A helical minibinder against a bL12 C-terminal domain-containing protein

The starting design is a 79-residue helical hairpin lying along the N-terminal helix of its target, a large ribosomal subunit protein bL12 C-terminal domain-containing protein from the Terrabacteria group. All structures here are models, and the effects on binding are predictions scored from them, not measurements.

Target: MSDSAEYTQLYQLMQKVARLERKIDFILQHLDLEYDEQDEPAPAYIGQIKSLLQRGNKIEAIKIYREATGVGLAEAKAAVEAIEAGR

Starting design: MSRATKRFFLLQAEEFERIRRRLVRLNRKAAKKLKEKRAAAGKPSPELEADAAFIKDIDSDLKELKSLIKNFIKSVLAN

Backbone model:
């Protein structure tokens, strides 16, 4: 069975989020407010990765990072290793 | 649907929900700033009214986004 409905929904979600981010950027700039990412909680997949690393499952942590971000293996490995080191 | 694909979709849904919550907080900051500017102006203006309408439209879009994420999760879990 094809997963095409879910990929279509994912694409529509991505488009709506991007548009909303642009609208928020506009109104914050228009009202002379700063965007502050430091007040945001870490993405949920970061918590999953940290849990896997604590259990010694670095391979799975890299897989989760790749799945969440879409980056290549080398970049994902470097990112997970940075998380492991506390950076 | 494979387990890897289902996990990928659910991870994406979690990321969208995190972003949605951030955008809700930022829109609330915008609403608060607008309230301060309206109080300082003392009288309504077309620009301040347009800003209020824009913030309200964002709020409506964020409520729709919440529903879309919920429906996406339901679709993924049904397969």
């Amino acid at each position: 069975m094809s997963d095409s409905a879910e990929y279509t929904q994912l694409y529509q979600l991505m488009q709506k989020v991007a548009r909303l981010e642009r609208k928020i950027d506009f109104i914050l700039q228009h009202l002379d407010l700063e965007y502050d990412e430091q007040d945001e909680p870490a993405p949920a997949y970061i918590g999953q990765i940290k849990s896997l690393l604590q259990r010694g499952n670095k391979i799975e942590a890299i897989k989760i990072y790749r799945e969440a971000t879409g980056v290549g293996l080398a970049e994902a490995k470097a990112a997970v290793e940075a998380i492991e080191a506390g950076r | 649907m494979s387990r890897a694909t289902k996990r990928f979709f659910l991870l994406q849904a979690e990321e969208f929900e995190r972003i949605r919550r951030r955008l809700v907080r930022l829109n609330r900051k915008a609403a608060k700033k607008l309230k301060e500017k309206r109080a300082a102006a003392g009288k309504p203006s077309p620009e301040l009214e347009a800003d209020a309408a824009f913030i309200k439209d964002i709020d409506s879009d964020l409520k729709e986004l919440k529903s879309l994420i919920k429906n996406f999760i339901k679709s993924v879990l049904a397969n």

Binder Phe9, Phe16 and Phe72 gather around target Leu10, while binder Leu23, Ile58, Leu62 and Leu65 follow the hydrophobic stripe through target Val17, Leu20 and Ile24. Alongside, binder Asp61 forms salt bridges with target Arg19 and Lys23. Each candidate is compared with the baseline, the best design so far.

1. The first candidate combines p.Phe16Tyr, p.Ala30Arg and p.Asp51Gln, and predicted binding is far weaker. Binder Phe16 originally sits against target Leu10, Leu13, Met14 and Val17, Ala30 and Asp51 meet target Ile27, and Asp51 hydrogen-bonds to target His30. The candidate cannot be placed reliably, so its contacts are unknown. A hydroxyl or a bulky charge may suit these apolar patches poorly.

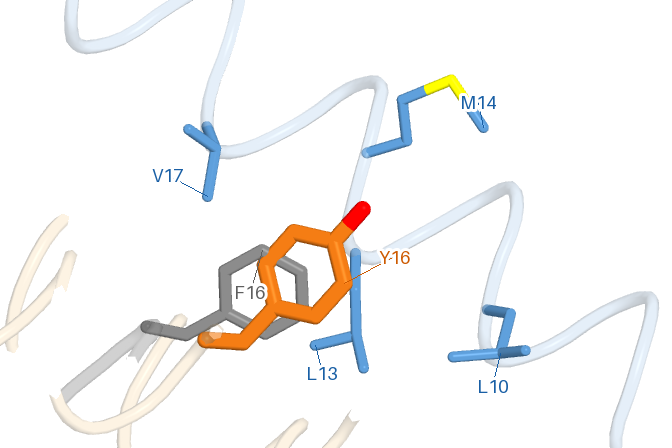
The p.Phe16Tyr site beside target Leu10, Leu13, Met14 and Val17, with the old side chain gray, the new one orange and target residues blue. These views use one predicted model apiece and draw its polar contacts as dashes; the description keeps to bonds found in a majority of the models.

2. Together, p.Arg18Gln and p.Leu62Arg are expected to hurt. Binder residue 18 leaves target Pro43 and only grazes the surrounding loop. Arg62 scarcely reaches target Leu20, which also loses binder Asp61 and Leu65. A charge within the hydrophobic stripe plausibly loosens the neighbouring packing.

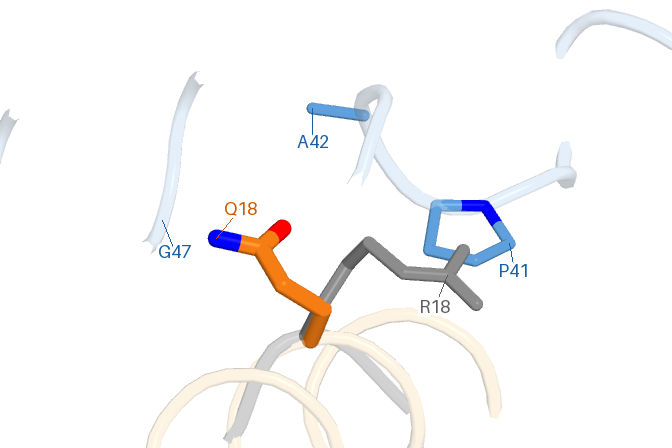
p.Arg18Gln near target Pro41, Ala42 and Gly47, with the old binder superposed on the new pose.

3. The pair p.Phe8Leu and p.Arg18Leu is predicted to be neutral. Binder Phe8 touched target Leu10 and Arg18 touched target Pro43, whereas neither leucine finds a stable partner. Both contacts appear dispensable in this pose.

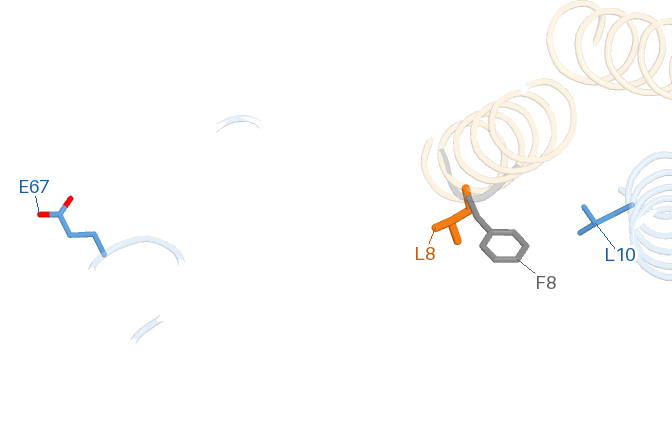
p.Phe8Leu with target Leu10 and Glu67.

4. With p.Gln12Ala and p.Glu15Ser, predicted binding is essentially unchanged. Binder Ala12 loses the glutamine's hydrogen bond to the backbone of target Glu67 and only brushes target Leu10. Ser15 gives up marginal contacts with target Pro43 and Tyr45. An exposed hydrogen bond may be worth little when water can replace it.

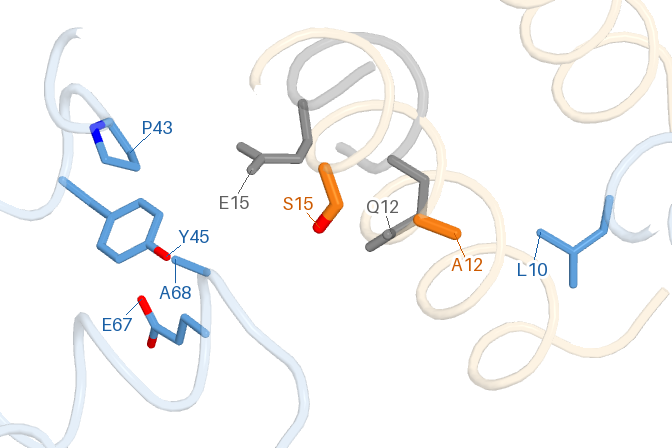
p.Gln12Ala and p.Glu15Ser with target Leu10, Pro43, Tyr45, Glu67 and Ala68.

5. Introducing p.Arg18Glu and p.Arg22Gln makes little predicted difference. Binder residue 18 moves from target Pro43 to Ala42 and Gly47. Residue 22 trades its salt bridge with target Glu21 for hydrogen bonds to target Tyr35 and the Asp39 backbone, apparently an even exchange.

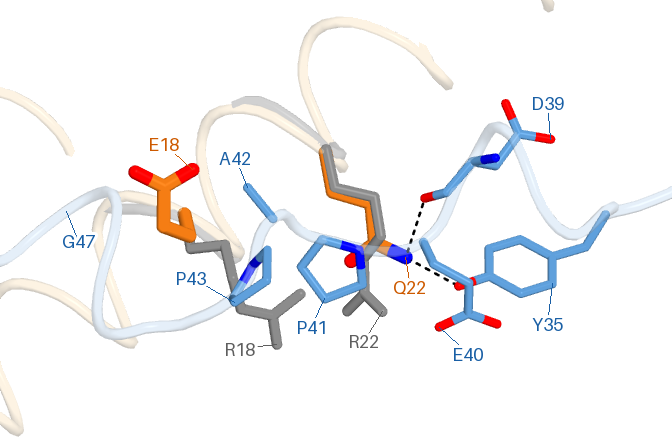
p.Arg22Gln and p.Arg18Glu near target Tyr35, Asp39, Glu40, Ala42, Pro43 and Gly47, with the old binder superposed on the new pose.

6. The substitutions p.Phe9Leu, p.Phe16Leu and p.Phe72Asp are collectively predicted to be neutral. Binder Leu9 keeps the ring's partners, target Glu6, Tyr7 and Leu10, and Leu16 retains target Leu13, Met14 and Val17. Asp72 holds only target Leu13, which binder Ile69 now also covers. Aliphatic packing seems sufficient at 9 and 16, though the tolerance of aspartate at 72 is harder to explain.

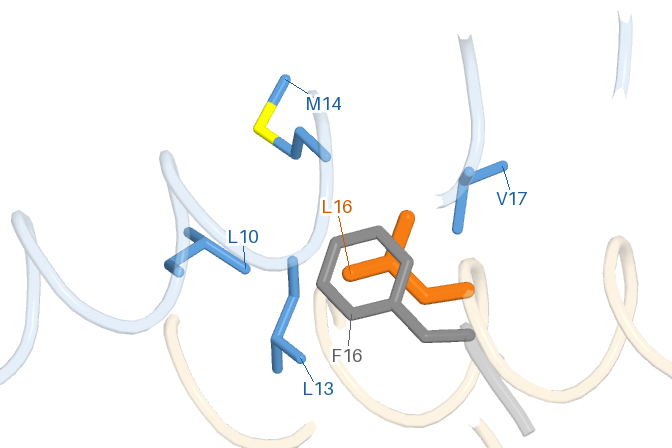
p.Phe16Leu against target Leu10, Leu13, Met14 and Val17.

7. Predicted binding is stronger with p.Glu14Ala and p.Asn79Ala. Binder Glu14 skimmed target Ala44 and Gln48, while Ala14 lies lightly against target Tyr45, Tyr65, Ala68 and Thr69. Ala79 loses a hydrogen bond to target Glu6. Elsewhere, binder Arg3 and Lys6 gain target Ala85 and Ala82. Removing the glutamate may let the target's C-terminal domain settle against the first helix, although neither substitution is tested alone. Both enter the baseline.

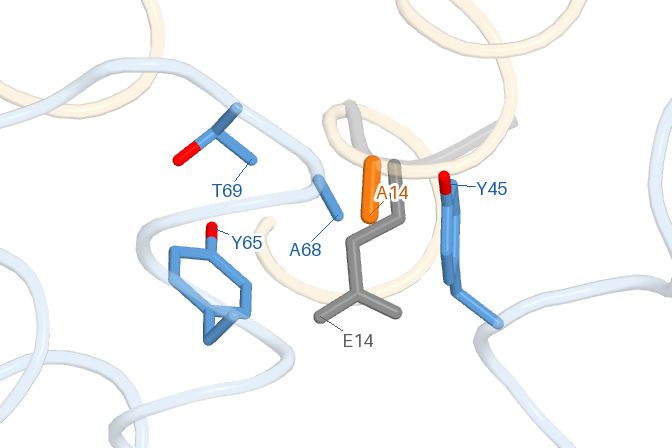
p.Glu14Ala near target Tyr45, Tyr65, Ala68 and Thr69, with the old binder superposed on the new pose.

8. Adding p.Glu17Gln, p.Arg22Met and p.Lys29Pro leaves predicted binding about level. Binder Gln17 keeps target Thr69 and gains a hydrogen bond to its backbone. Met22 loses the arginine's hold on target Asp39 and Pro41. Pro29 gives up salt bridges to target Asp36 and Asp39 and a hydrogen bond to the Glu34 backbone. Either these contacts matter little or gains and losses cancel.

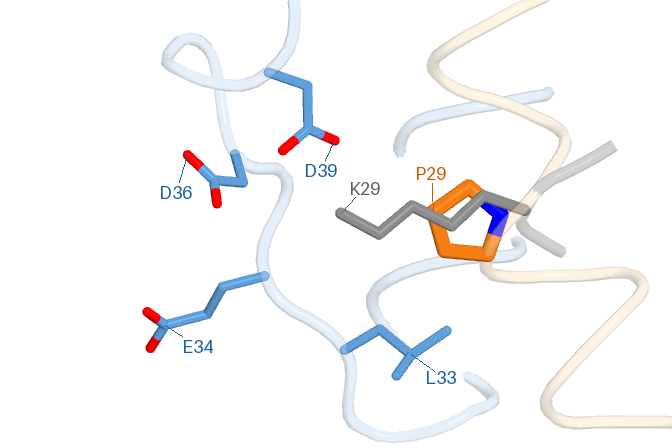
p.Lys29Pro beside target Leu33, Glu34, Asp36 and Asp39.

9. The combination of p.Glu17Tyr and p.Leu62Met is predicted to be deleterious. Binder Tyr17 meets target Ala68 and Thr69 as the glutamate did, and Met62 adds target Ile24 to Leu20. However, binder Glu15 loses its hydrogen bonds to the backbone of target Tyr45 and Ile46. The larger side chains may disturb the fit, but the contacts do not establish a cause.

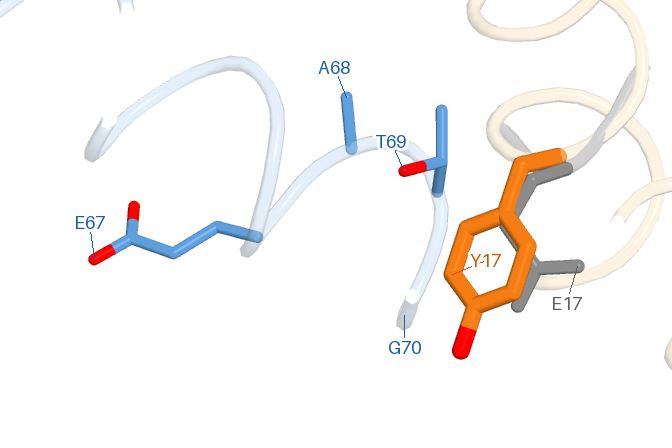
p.Glu17Tyr beside target Glu67, Ala68, Thr69 and Gly70.

10. Predicted binding weakens with p.Leu11Thr and p.Ile58Leu. Binder Leu11 nestles among target Ile46, Ile49 and Ile83, and the shorter, more polar threonine no longer reaches Ile49. Leu58 retains target Lys23 and Ile24. An underfilled hydrophobic patch at 11 is the likelier explanation, though shape at 58 could contribute.

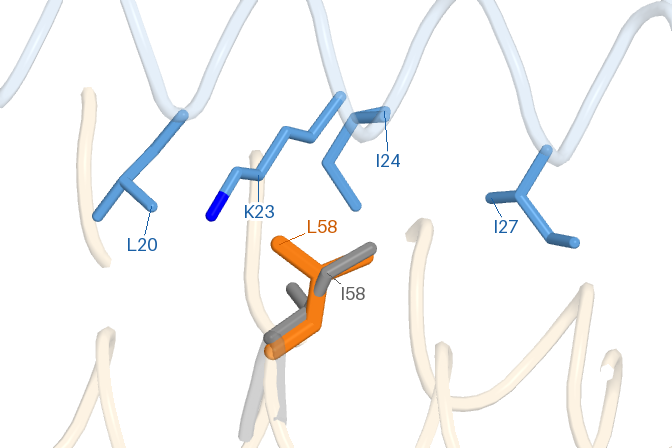
p.Ile58Leu with target Leu20, Lys23, Ile24 and Ile27.

11. Combining p.Glu17Gln, p.Leu26Ser and p.Lys74Leu is expected to help. Binder Gln17 again bonds to the backbone of target Thr69, its amide donating a hydrogen that a carboxylate lacks. Ser26 keeps target Ile24 but releases Leu28, Tyr35 and Asp39, and Leu74 touches target Glu75 without the former salt bridge. Binder Arg22 regains its salt bridge with target Glu21. The Glu15 backbone bonds vanish here too, so their loss alone is unlikely to explain candidate 9. All three substitutions are carried forward, with none individually credited.

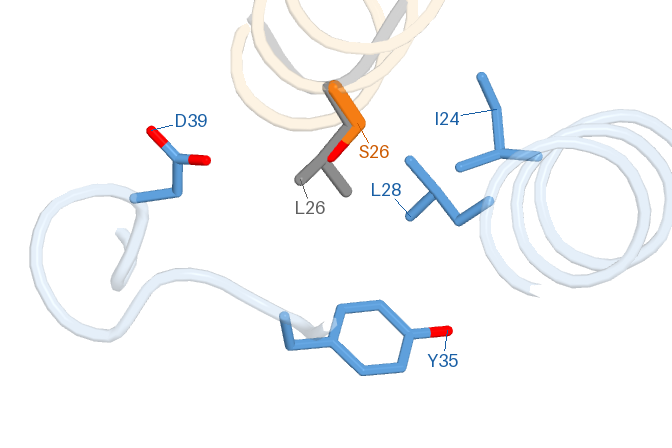
p.Leu26Ser with target Ile24, Leu28, Tyr35 and Asp39.

12. With p.Arg3Met, p.Ala4Trp and p.Arg21Glu, predicted binding is weaker. Binder residue 3 shifts from target Ala85 to Ala82, and Trp4 finds no lasting partner where alanine grazed target Gly86. Glu21 in the binder cannot replace the arginine's hydrogen bond to the backbone of target Ala68. Binder Leu10 also loses target Tyr65 and Ile83, suggesting a looser hold on the C-terminal domain.

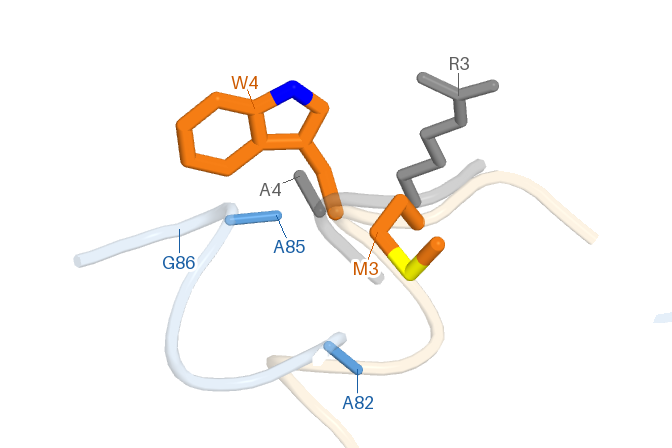
p.Arg3Met and p.Ala4Trp near target Ala82, Ala85 and Gly86.

13. Next come p.Lys37Glu and p.Leu74His, a pair predicted to be neutral. Binder residue 37 stays at the fringe of target Leu31 despite the charge reversal, and His74 meets target Glu75 as leucine did. Leucine itself therefore seems unnecessary at 74.

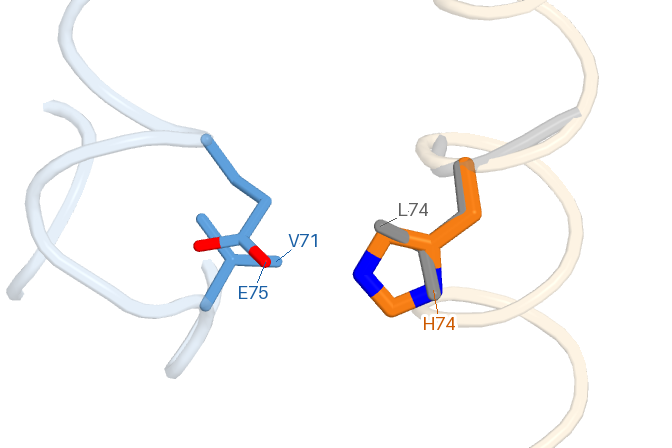
p.Leu74His with target Val71 and Glu75.

14. The pair p.Arg7Trp and p.Phe16His is expected to hurt severely. Binder Trp7 removes a like-charge approach to target Lys50, but loses target Arg87 and the arginine's hydrogen bond to the Ile83 backbone. His16 keeps target Leu13 while losing Leu10, Met14 and Val17. With tyrosine also present in a large predicted loss and leucine tolerated, position 16 probably needs an apolar side chain.

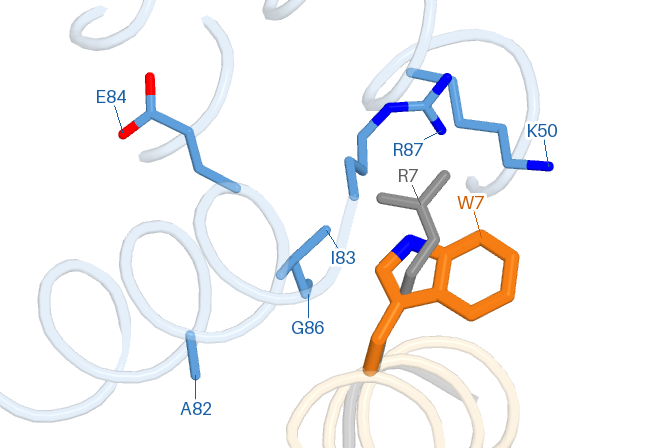
p.Arg7Trp among target Lys50, Ala82, Ile83, Glu84, Gly86 and Arg87.

15. Taken together, p.Asp61Glu and p.Ile73His are predicted to be deleterious. The longer binder Glu61 keeps the salt bridge to target Lys23 but not Arg19. His73 abandons the isoleucine's packing against target Tyr65, Thr69 and Val71, and binder Arg3, Lys6 and Arg7 lose contacts with the target's last helix. Both the charge pairing and the domain's seating may suffer.

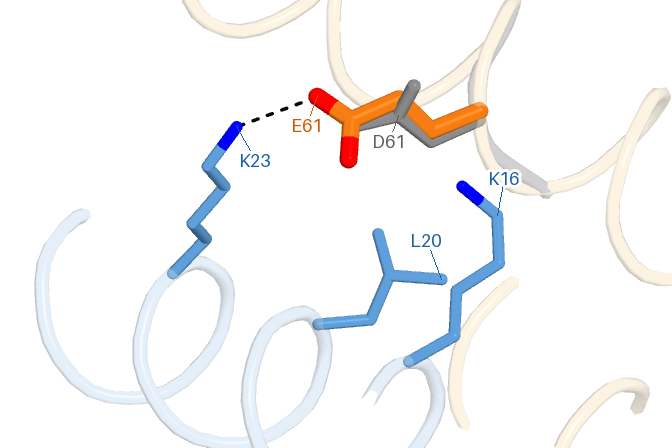
p.Asp61Glu near target Lys16, Leu20 and Lys23, with the old binder superposed on the new pose.

16. Predicted binding falls with p.Arg7Leu and p.Leu65Phe. Binder Leu7 still touches target Ile83, Gly86 and Arg87 but, like tryptophan, lacks the hydrogen bond to the Ile83 backbone. Phe65 spreads from target Val17 and Leu20 onto Leu13 and Lys16, while binder Leu68 loses target Lys16. The missing bond, crowding by the ring, or both could be responsible.

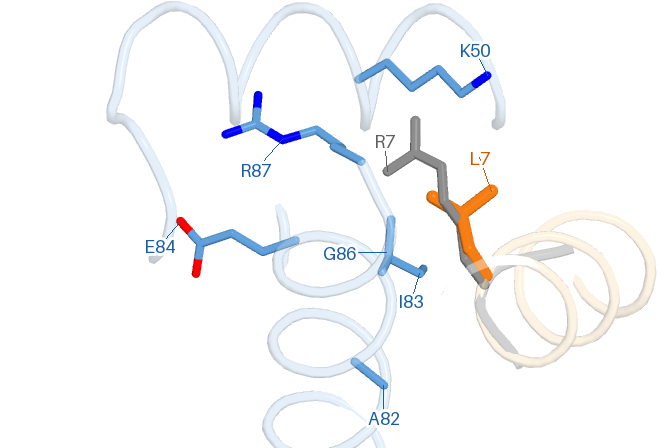
p.Arg7Leu among target Lys50, Ala82, Ile83, Glu84, Gly86 and Arg87.

The best design is candidate 11, carrying p.Glu14Ala, p.Glu17Gln, p.Leu26Ser, p.Lys74Leu and p.Asn79Ala. Its interface is confidently modelled, and predicted binding is stronger than at the start.

Final design: MSRATKRFFLLQAAEFQRIRRRLVRSNRKAAKKLKEKRAAAGKPSPELEADAAFIKDIDSDLKELKSLIKNFILSVLAA

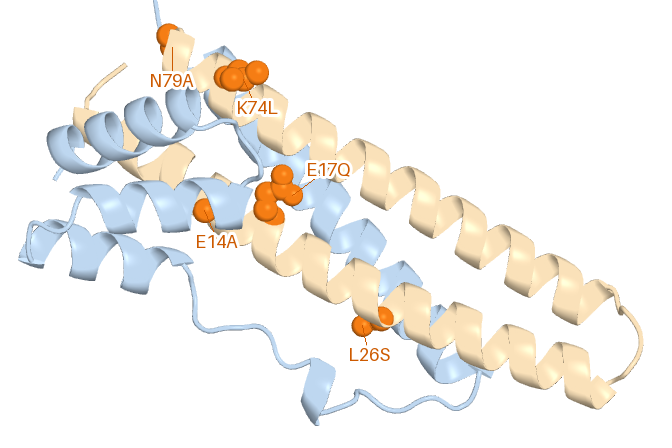
The final complex, with the target pale blue, the binder pale orange and side chains that differ from the start as orange spheres.

The predictions favor a binder that covers the target's N-terminal hydrophobic stripe while also holding its C-terminal domain, though every preference is inferred from combined substitutions. Along the stripe, they favor phenylalanine or leucine at binder positions 9 and 16, the original Ile58, Leu62 and Leu65 around target Val17, Leu20 and Ile24, and Asp61 between target Arg19 and Lys23. Against the domain, they favor hydrophobic Leu11 and Ile73, a small residue at 14, and hydrogen-bond donors to the target backbone at Arg7, Gln17 and Arg21. Binder positions 18, 22, 37 and 74 appear more permissive. What the models suggest avoiding is a polar ring at 16, charge at 62, extra bulk at 17, 62 or 65, and smaller or polar replacements at 11 and 73.